Designing a nanobody against an ABM domain-containing protein

This site posed a mixed chemical problem. Helices and strands presented nonpolar and aromatic side chains among acidic ones, so a binder had to cover greasy surface while accommodating nearby charges and exposed backbone. The target was an ABM domain-containing protein, possibly a single domain of it, and the binder was a 126-residue nanobody. All structures and effects on binding came from computational prediction and are plausible guesses, not measurements.

Target sequence: MSRVTFVSRMTVKEGREADFVRLCKQLTEKVHASEPDTLYYEFFRLREPRRYAVIESFASQEAEEAHMNSAALAELGPGIIDCLDGEYVREYLDPFEAP

Starting nanobody: QVQLQESGGGLVAAGGSLRLSCAASGNSRYLLLAGWYRQAPGKERELVASIFLNVKANYADSVKGRFTISRDNAKNTVYLAMASLKPEDTAVYYCAASERVRGPFSDITESDFDYWGQGTQVTVSS

Numbering runs sequentially along each chain, not by an antibody scheme. Every mutation was in the nanobody, and each mutant was made from and compared with the baseline, the best design up to that point.

The first mutant was Arg102Lys + Phe105Tyr, in CDR3. Arg102 had grazed target Glu87, and Phe105 had rested on target Ile81 and Leu84. Predicted binding was essentially unchanged, and the baseline stayed. Lys102 found no steady partner and Tyr105 kept only Ile81, suggesting that the lost contacts were worth little.

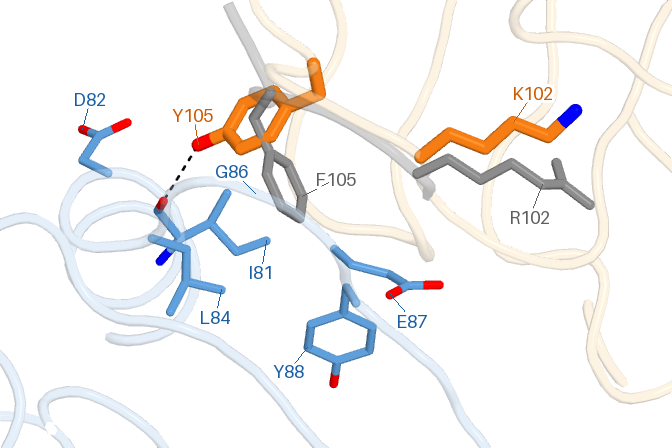
Arg102Lys + Phe105Tyr near target Ile81, Leu84, Glu87 and Tyr88, with old side chains in gray, new ones in orange and target residues in blue. These views use one predicted model apiece and draw its polar contacts as dashes; only those that persist from model to model count as bonds in the text.

Arg29Val + Phe52Tyr altered a CDR1 arginine lying against target Tyr92 and a CDR2 ring lying against target Ile81 and Tyr88. The mutant ranked far worse and was dropped. The model could not place it reliably, so it offered no contacts to interpret, and either mutation could have been responsible.

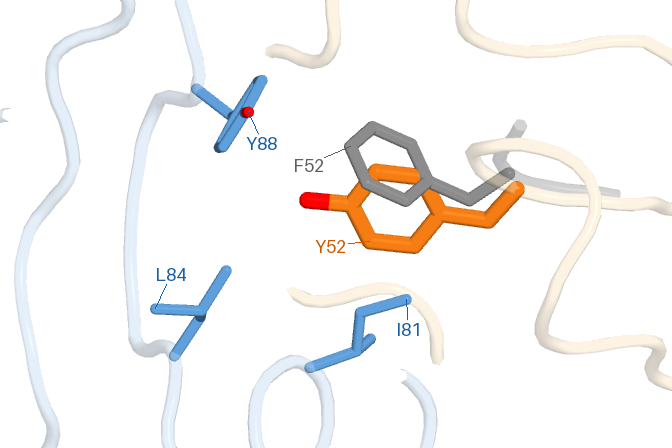
Phe52Tyr with target Ile81, Leu84 and Tyr88.

In Tyr30Met + Leu53Ile, the original tyrosine had leaned on target Met68, while the leucine had only brushed target Arg90. The ranking held about level, leaving the baseline in place. Met30 lightly touched target Tyr92, and Ile53 remained marginal to Arg90. The ring at position 30 appeared dispensable.

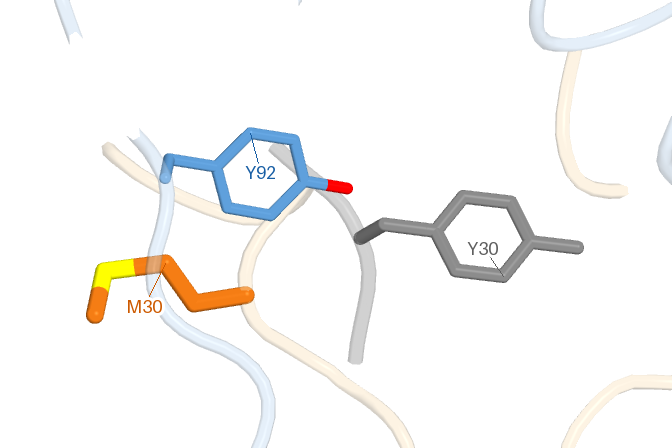
Tyr30Met near target Tyr92, with the old binder laid onto the new pose.

Ser28Thr + Glu99Asp changed CDR1 and CDR3 residues that had no stable contact with the target. Predicted binding was again about the same, and neither was kept. Thr28 stayed clear and Asp99 just reached target Arg90, as might be expected of conservative changes at the margin.

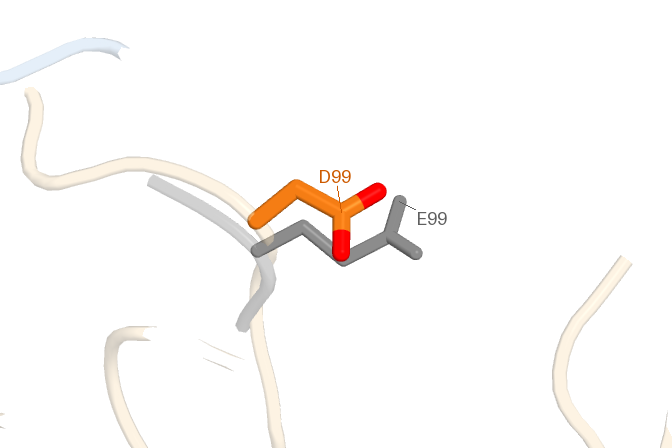
Glu99Asp, with no target residue close enough to be drawn.

Tyr30Asn replaced the ring on target Met68 with a small amide. Predicted binding improved, and this became the baseline. Asn30 hydrogen-bonded to the backbone of target Arg90 and sat against target Tyr92. Meanwhile, binder Leu53 settled on Met68, binder Asn54 bonded to the Met68 backbone, and binder Val101 gained packing with target Tyr88. A short polar side chain probably let the loops seat better, with a hydrogen bond that methionine had not supplied.

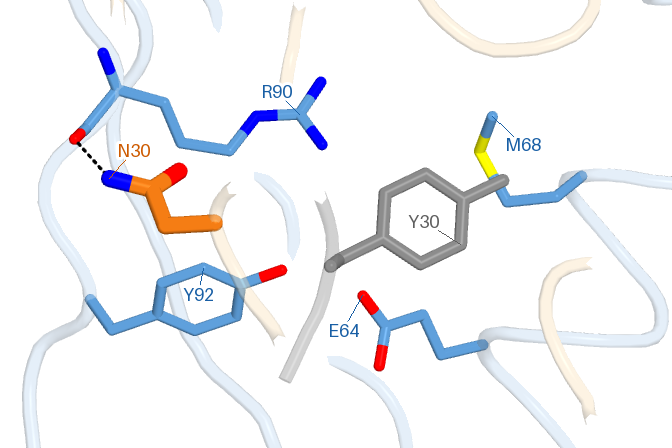
Tyr30Asn with target Glu64, Met68, Arg90 and Tyr92.

Next came Val55Ile + Val101Gly. Val55 had covered target Leu73, Gly77, Pro78 and Ile81, while Val101 had packed against target Tyr88 and made a backbone-to-backbone hydrogen bond with it. The pair ranked higher, and both were carried forward. Ile55 additionally reached target Met68, and Gly101 kept the backbone bond. Binder Lys56 gained target Pro78, and binder Gly103 formed a backbone bond with target Gly86. Binder Arg29 lost a salt bridge to target Glu64, and binder Phe105 left Tyr88. Fuller coverage of the helical patch or a more pliable CDR3 could explain the gain, but the mutations were not tested separately.

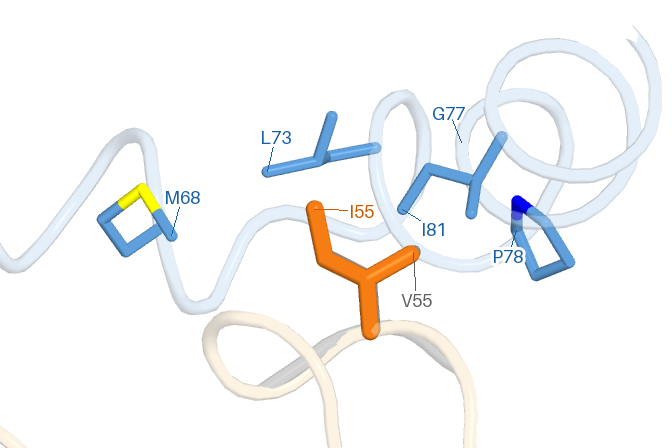
Val55Ile with target Met68, Leu73, Gly77, Pro78 and Ile81.

Phe105Pro removed the ring that lay on target Ile81 and Leu84. It made no appreciable difference to predicted binding and was not adopted. Pro105 had no lasting contact, binder Arg100 picked up target Glu87, and binder Leu32 lost target Val89. Despite its hydrophobic contacts, Phe105 seemed to contribute little.

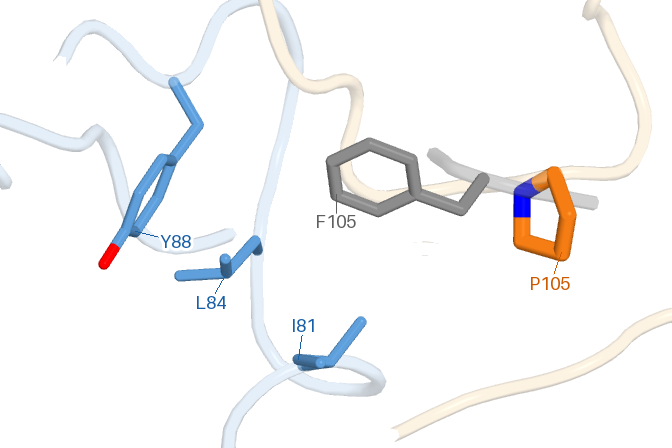
Phe105Pro with target Ile81, Leu84 and Tyr88.

Phe52Tyr + Asn54Thr changed the ring on target Ile81 and Tyr88 along with the asparagine bonded to target Asn69 and the Met68 backbone. Predicted binding was greatly reduced, so the baseline stood. Tyr52 retained its partners, but Thr54 kept only the Met68 bond. Binder Asn30 also lost its bond to target Arg90, and binder Phe105 left target Leu84. An added hydroxyl on a nonpolar surface and a missing amide were both plausible costs, though their shares could not be separated.

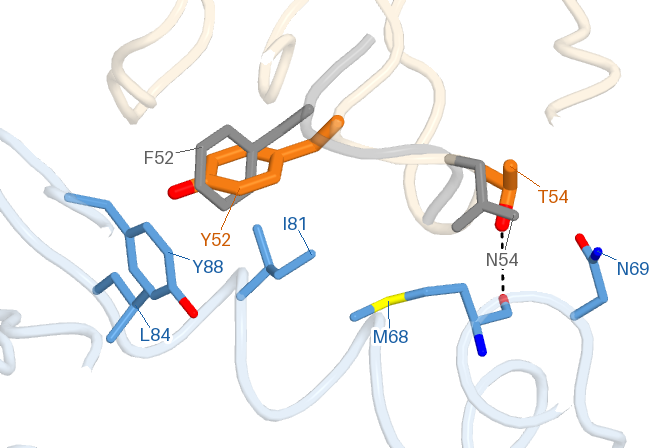
Phe52Tyr + Asn54Thr with target Met68, Asn69, Ile81, Leu84 and Tyr88.

Leu32Phe enlarged a CDR1 side chain that lay across target Tyr88, Val89 and Arg90. This mutant ranked lower and was set aside. Phe32 kept Tyr88 and Arg90 but not Val89. The binder also lost the Asn30 hydrogen bond, Lys56 packing on target Pro78 and Phe105 packing on target Ile81. The ring may have been too bulky for close seating against the strand.

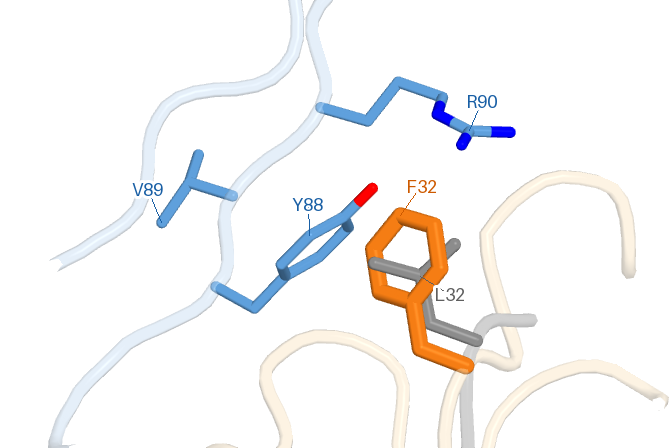
Leu32Phe with target Tyr88, Val89 and Arg90.

Gly103Arg added a long, charged side chain where the binder's backbone bonded to that of target Gly86. Predicted binding was reduced, and glycine was retained. The bond survived, but binder Ile55 lost target Ile81, and binder Phe105 lost both Ile81 and target Leu84. Although acidic target residues were nearby, no salt bridge appeared. The loop probably benefited from glycine's small size or backbone freedom.

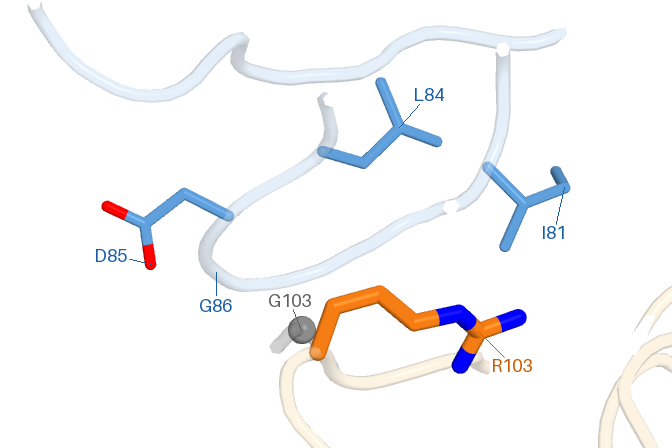
Gly103Arg with target Ile81, Leu84, Asp85 and Gly86.

Ile55Phe + Gly103Asp changed the residue spanning target Met68, Leu73, Gly77, Pro78 and Ile81, together with the glycine bonded to target Gly86. The pair ranked far lower and was discarded. No dependable binding geometry emerged. Crowding at the helices or an acid beside an acidic target loop might have been the cause, but neither was isolated.

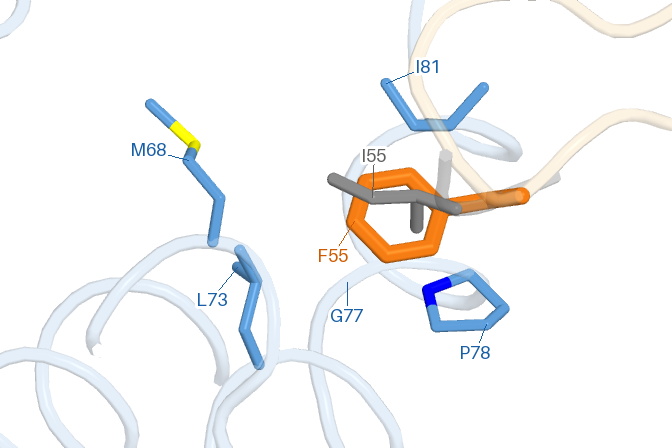
Ile55Phe with target Met68, Leu73, Gly77, Pro78 and Ile81.

Asn54Tyr put a phenol in place of the amide bonded to target Met68 and Asn69. Predicted binding fell, and the baseline was kept. Tyr54 made no consistent contact, while binder Leu53 gained target Tyr88 and binder Leu32 lost target Val89. The distant hydroxyl apparently could not stand in for a compact amide.

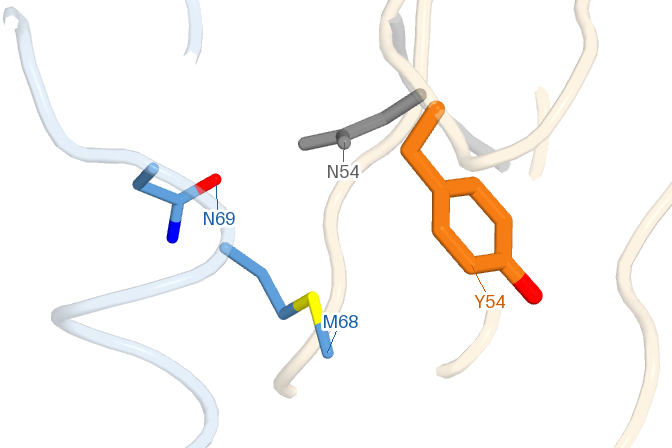
Asn54Tyr with target Met68 and Asn69.

Asn54Phe exchanged the same amide, the partner of target Met68 and Asn69, for a nonpolar ring. It ranked worse and was not kept. Phe54 packed against Met68 without either hydrogen bond. Binder Leu53 again reached target Tyr88, while the Asn30 bond and the Lys56 contact with target Pro78 disappeared. Packing seemed a poor substitute for polar pairing here.

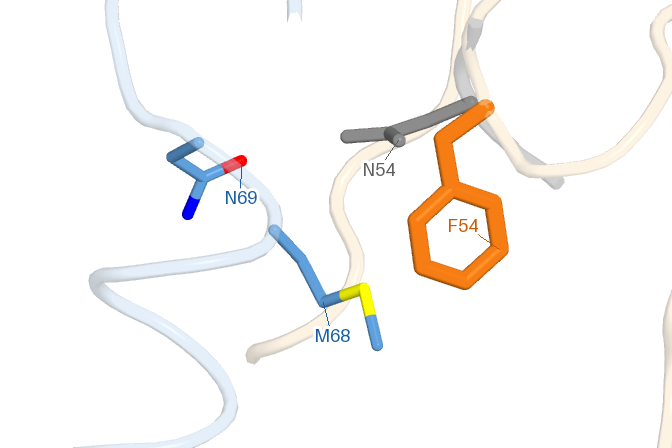
Asn54Phe with target Met68 and Asn69.

Phe52Ile swapped the ring on target Ile81 and Tyr88 for a branched aliphatic group. Predicted binding dropped sharply, so phenylalanine stayed. Ile52 touched the same residues, and binder Arg102 gained target Glu87, but binder Asn54 lost its bond to target Met68, and binder Phe105 lost its packing. The flat ring probably filled this space in a way that supported the neighboring contacts.

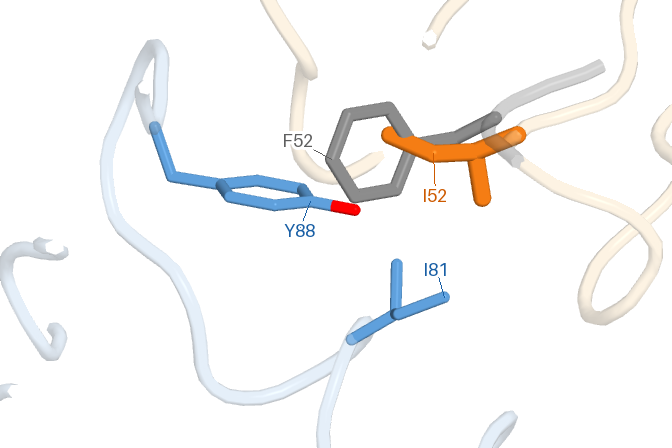
Phe52Ile with target Ile81 and Tyr88.

Phe52Val + Ile55Leu altered that ring on target Ile81 and Tyr88 along with the isoleucine covering the helical patch. The mutant ranked worse and was rejected. Val52 kept both partners, whereas Leu55 held only target Leu73 and Ile81. Binder Phe105 came away, although binder Lys56 gained packing on target Asp82 and binder Arg100 on target Glu87. Poorer shape matching at either position was plausible. The contacts did not explain why the penalty was milder than for Phe52Ile.

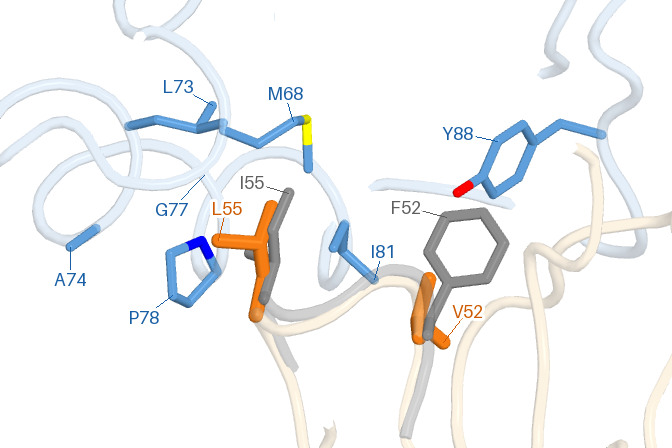
Phe52Val + Ile55Leu with target Met68, Leu73, Gly77, Pro78, Ile81 and Tyr88.

Asn54Val placed a small nonpolar group at the position bonded to target Met68 and Asn69. The result was a large reduction in predicted binding, and the baseline remained. Val54 merely rested on Met68. Binder Arg100 lost a salt bridge to target Glu87, and binder Phe105 lost its packing. Since small and large replacements both fared poorly, the amide's hydrogen bonding probably mattered more than size alone.

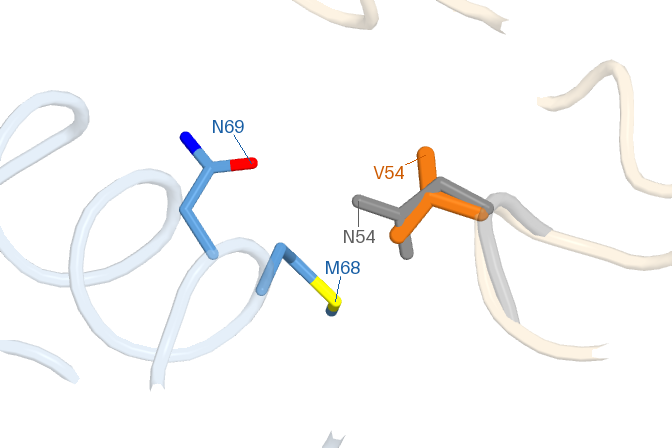
Asn54Val with target Met68 and Asn69.

Leu32Ile moved the branch point of the side chain lying on target Tyr88, Val89 and Arg90. Predicted binding was improved, making this the new baseline. Ile32 touched only Tyr88, binder Arg100 gained packing with target Glu87, and binder Phe105 lost target Leu84. These contacts did not readily explain the gain, though isoleucine may have fitted the tyrosine better.

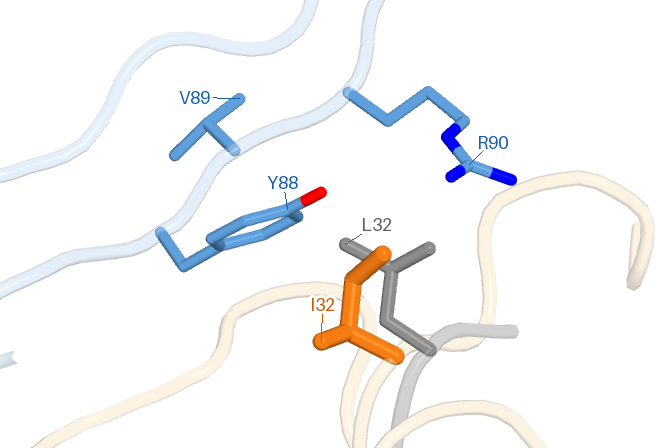
Leu32Ile with target Tyr88, Val89 and Arg90.

Ile32Lys introduced a positive charge at the position resting on target Tyr88. It ranked far worse, and isoleucine was retained. Lys32 still reached Tyr88, but binder Asn54 lost both hydrogen bonds, binder Arg100 lost its packing on target Glu87, and binder Asp72 came close to the like-charged target Glu65. A charge in this nonpolar contact, near target Arg90, may have shifted the whole binder.

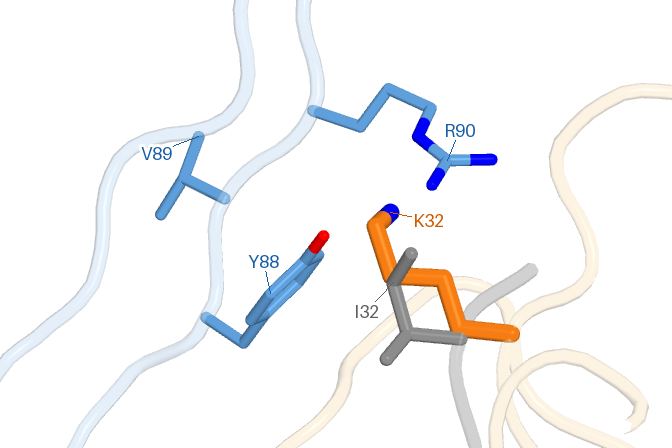
Ile32Lys with target Tyr88, Val89 and Arg90.

The best design overall was Tyr30Asn + Leu32Ile + Val55Ile + Val101Gly. It ranked far better than the start, and its interface was confidently predicted.

Final nanobody: QVQLQESGGGLVAAGGSLRLSCAASGNSRNLILAGWYRQAPGKERELVASIFLNIKANYADSVKGRFTISRDNAKNTVYLAMASLKPEDTAVYYCAASERGRGPFSDITESDFDYWGQGTQVTVSS

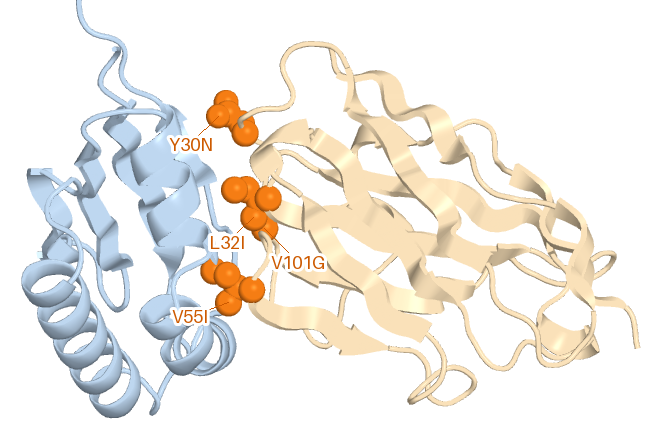
The whole final complex, with the target in pale blue, the binder in pale orange and side chains that differ from the start as orange spheres.

The predictions favored a binder that fitted the nonpolar surface around target Ile81 and Tyr88 and anchored itself with hydrogen bonds on either side. In CDR2, that meant phenylalanine at 52 against those residues and asparagine at 54 bonded to target Asn69 and the Met68 backbone. A branched aliphatic residue at 55 covered target Leu73, Gly77, Pro78 and Ile81, with isoleucine favored as part of a pair. Binder Lys56 formed a salt bridge to target Asp82, though it was never varied.

In CDR1, the predictions favored isoleucine at 32 on target Tyr88 and a small amide at 30 beside target Tyr92, although the Asn30 bond to target Arg90 was absent from the final model. In CDR3, glycines at 101 and 103 paired with the backbone of target Tyr88 and Gly86, and binder Arg100 met target Glu87. Position 105 was permissive.

The predictions disfavored a ring or positive charge at 32, an aliphatic residue at 52, loss of the amide at 54 and arginine at 103. Tyrosine at 52, phenylalanine at 55 and aspartate at 103 were suspect, but appeared only in combinations.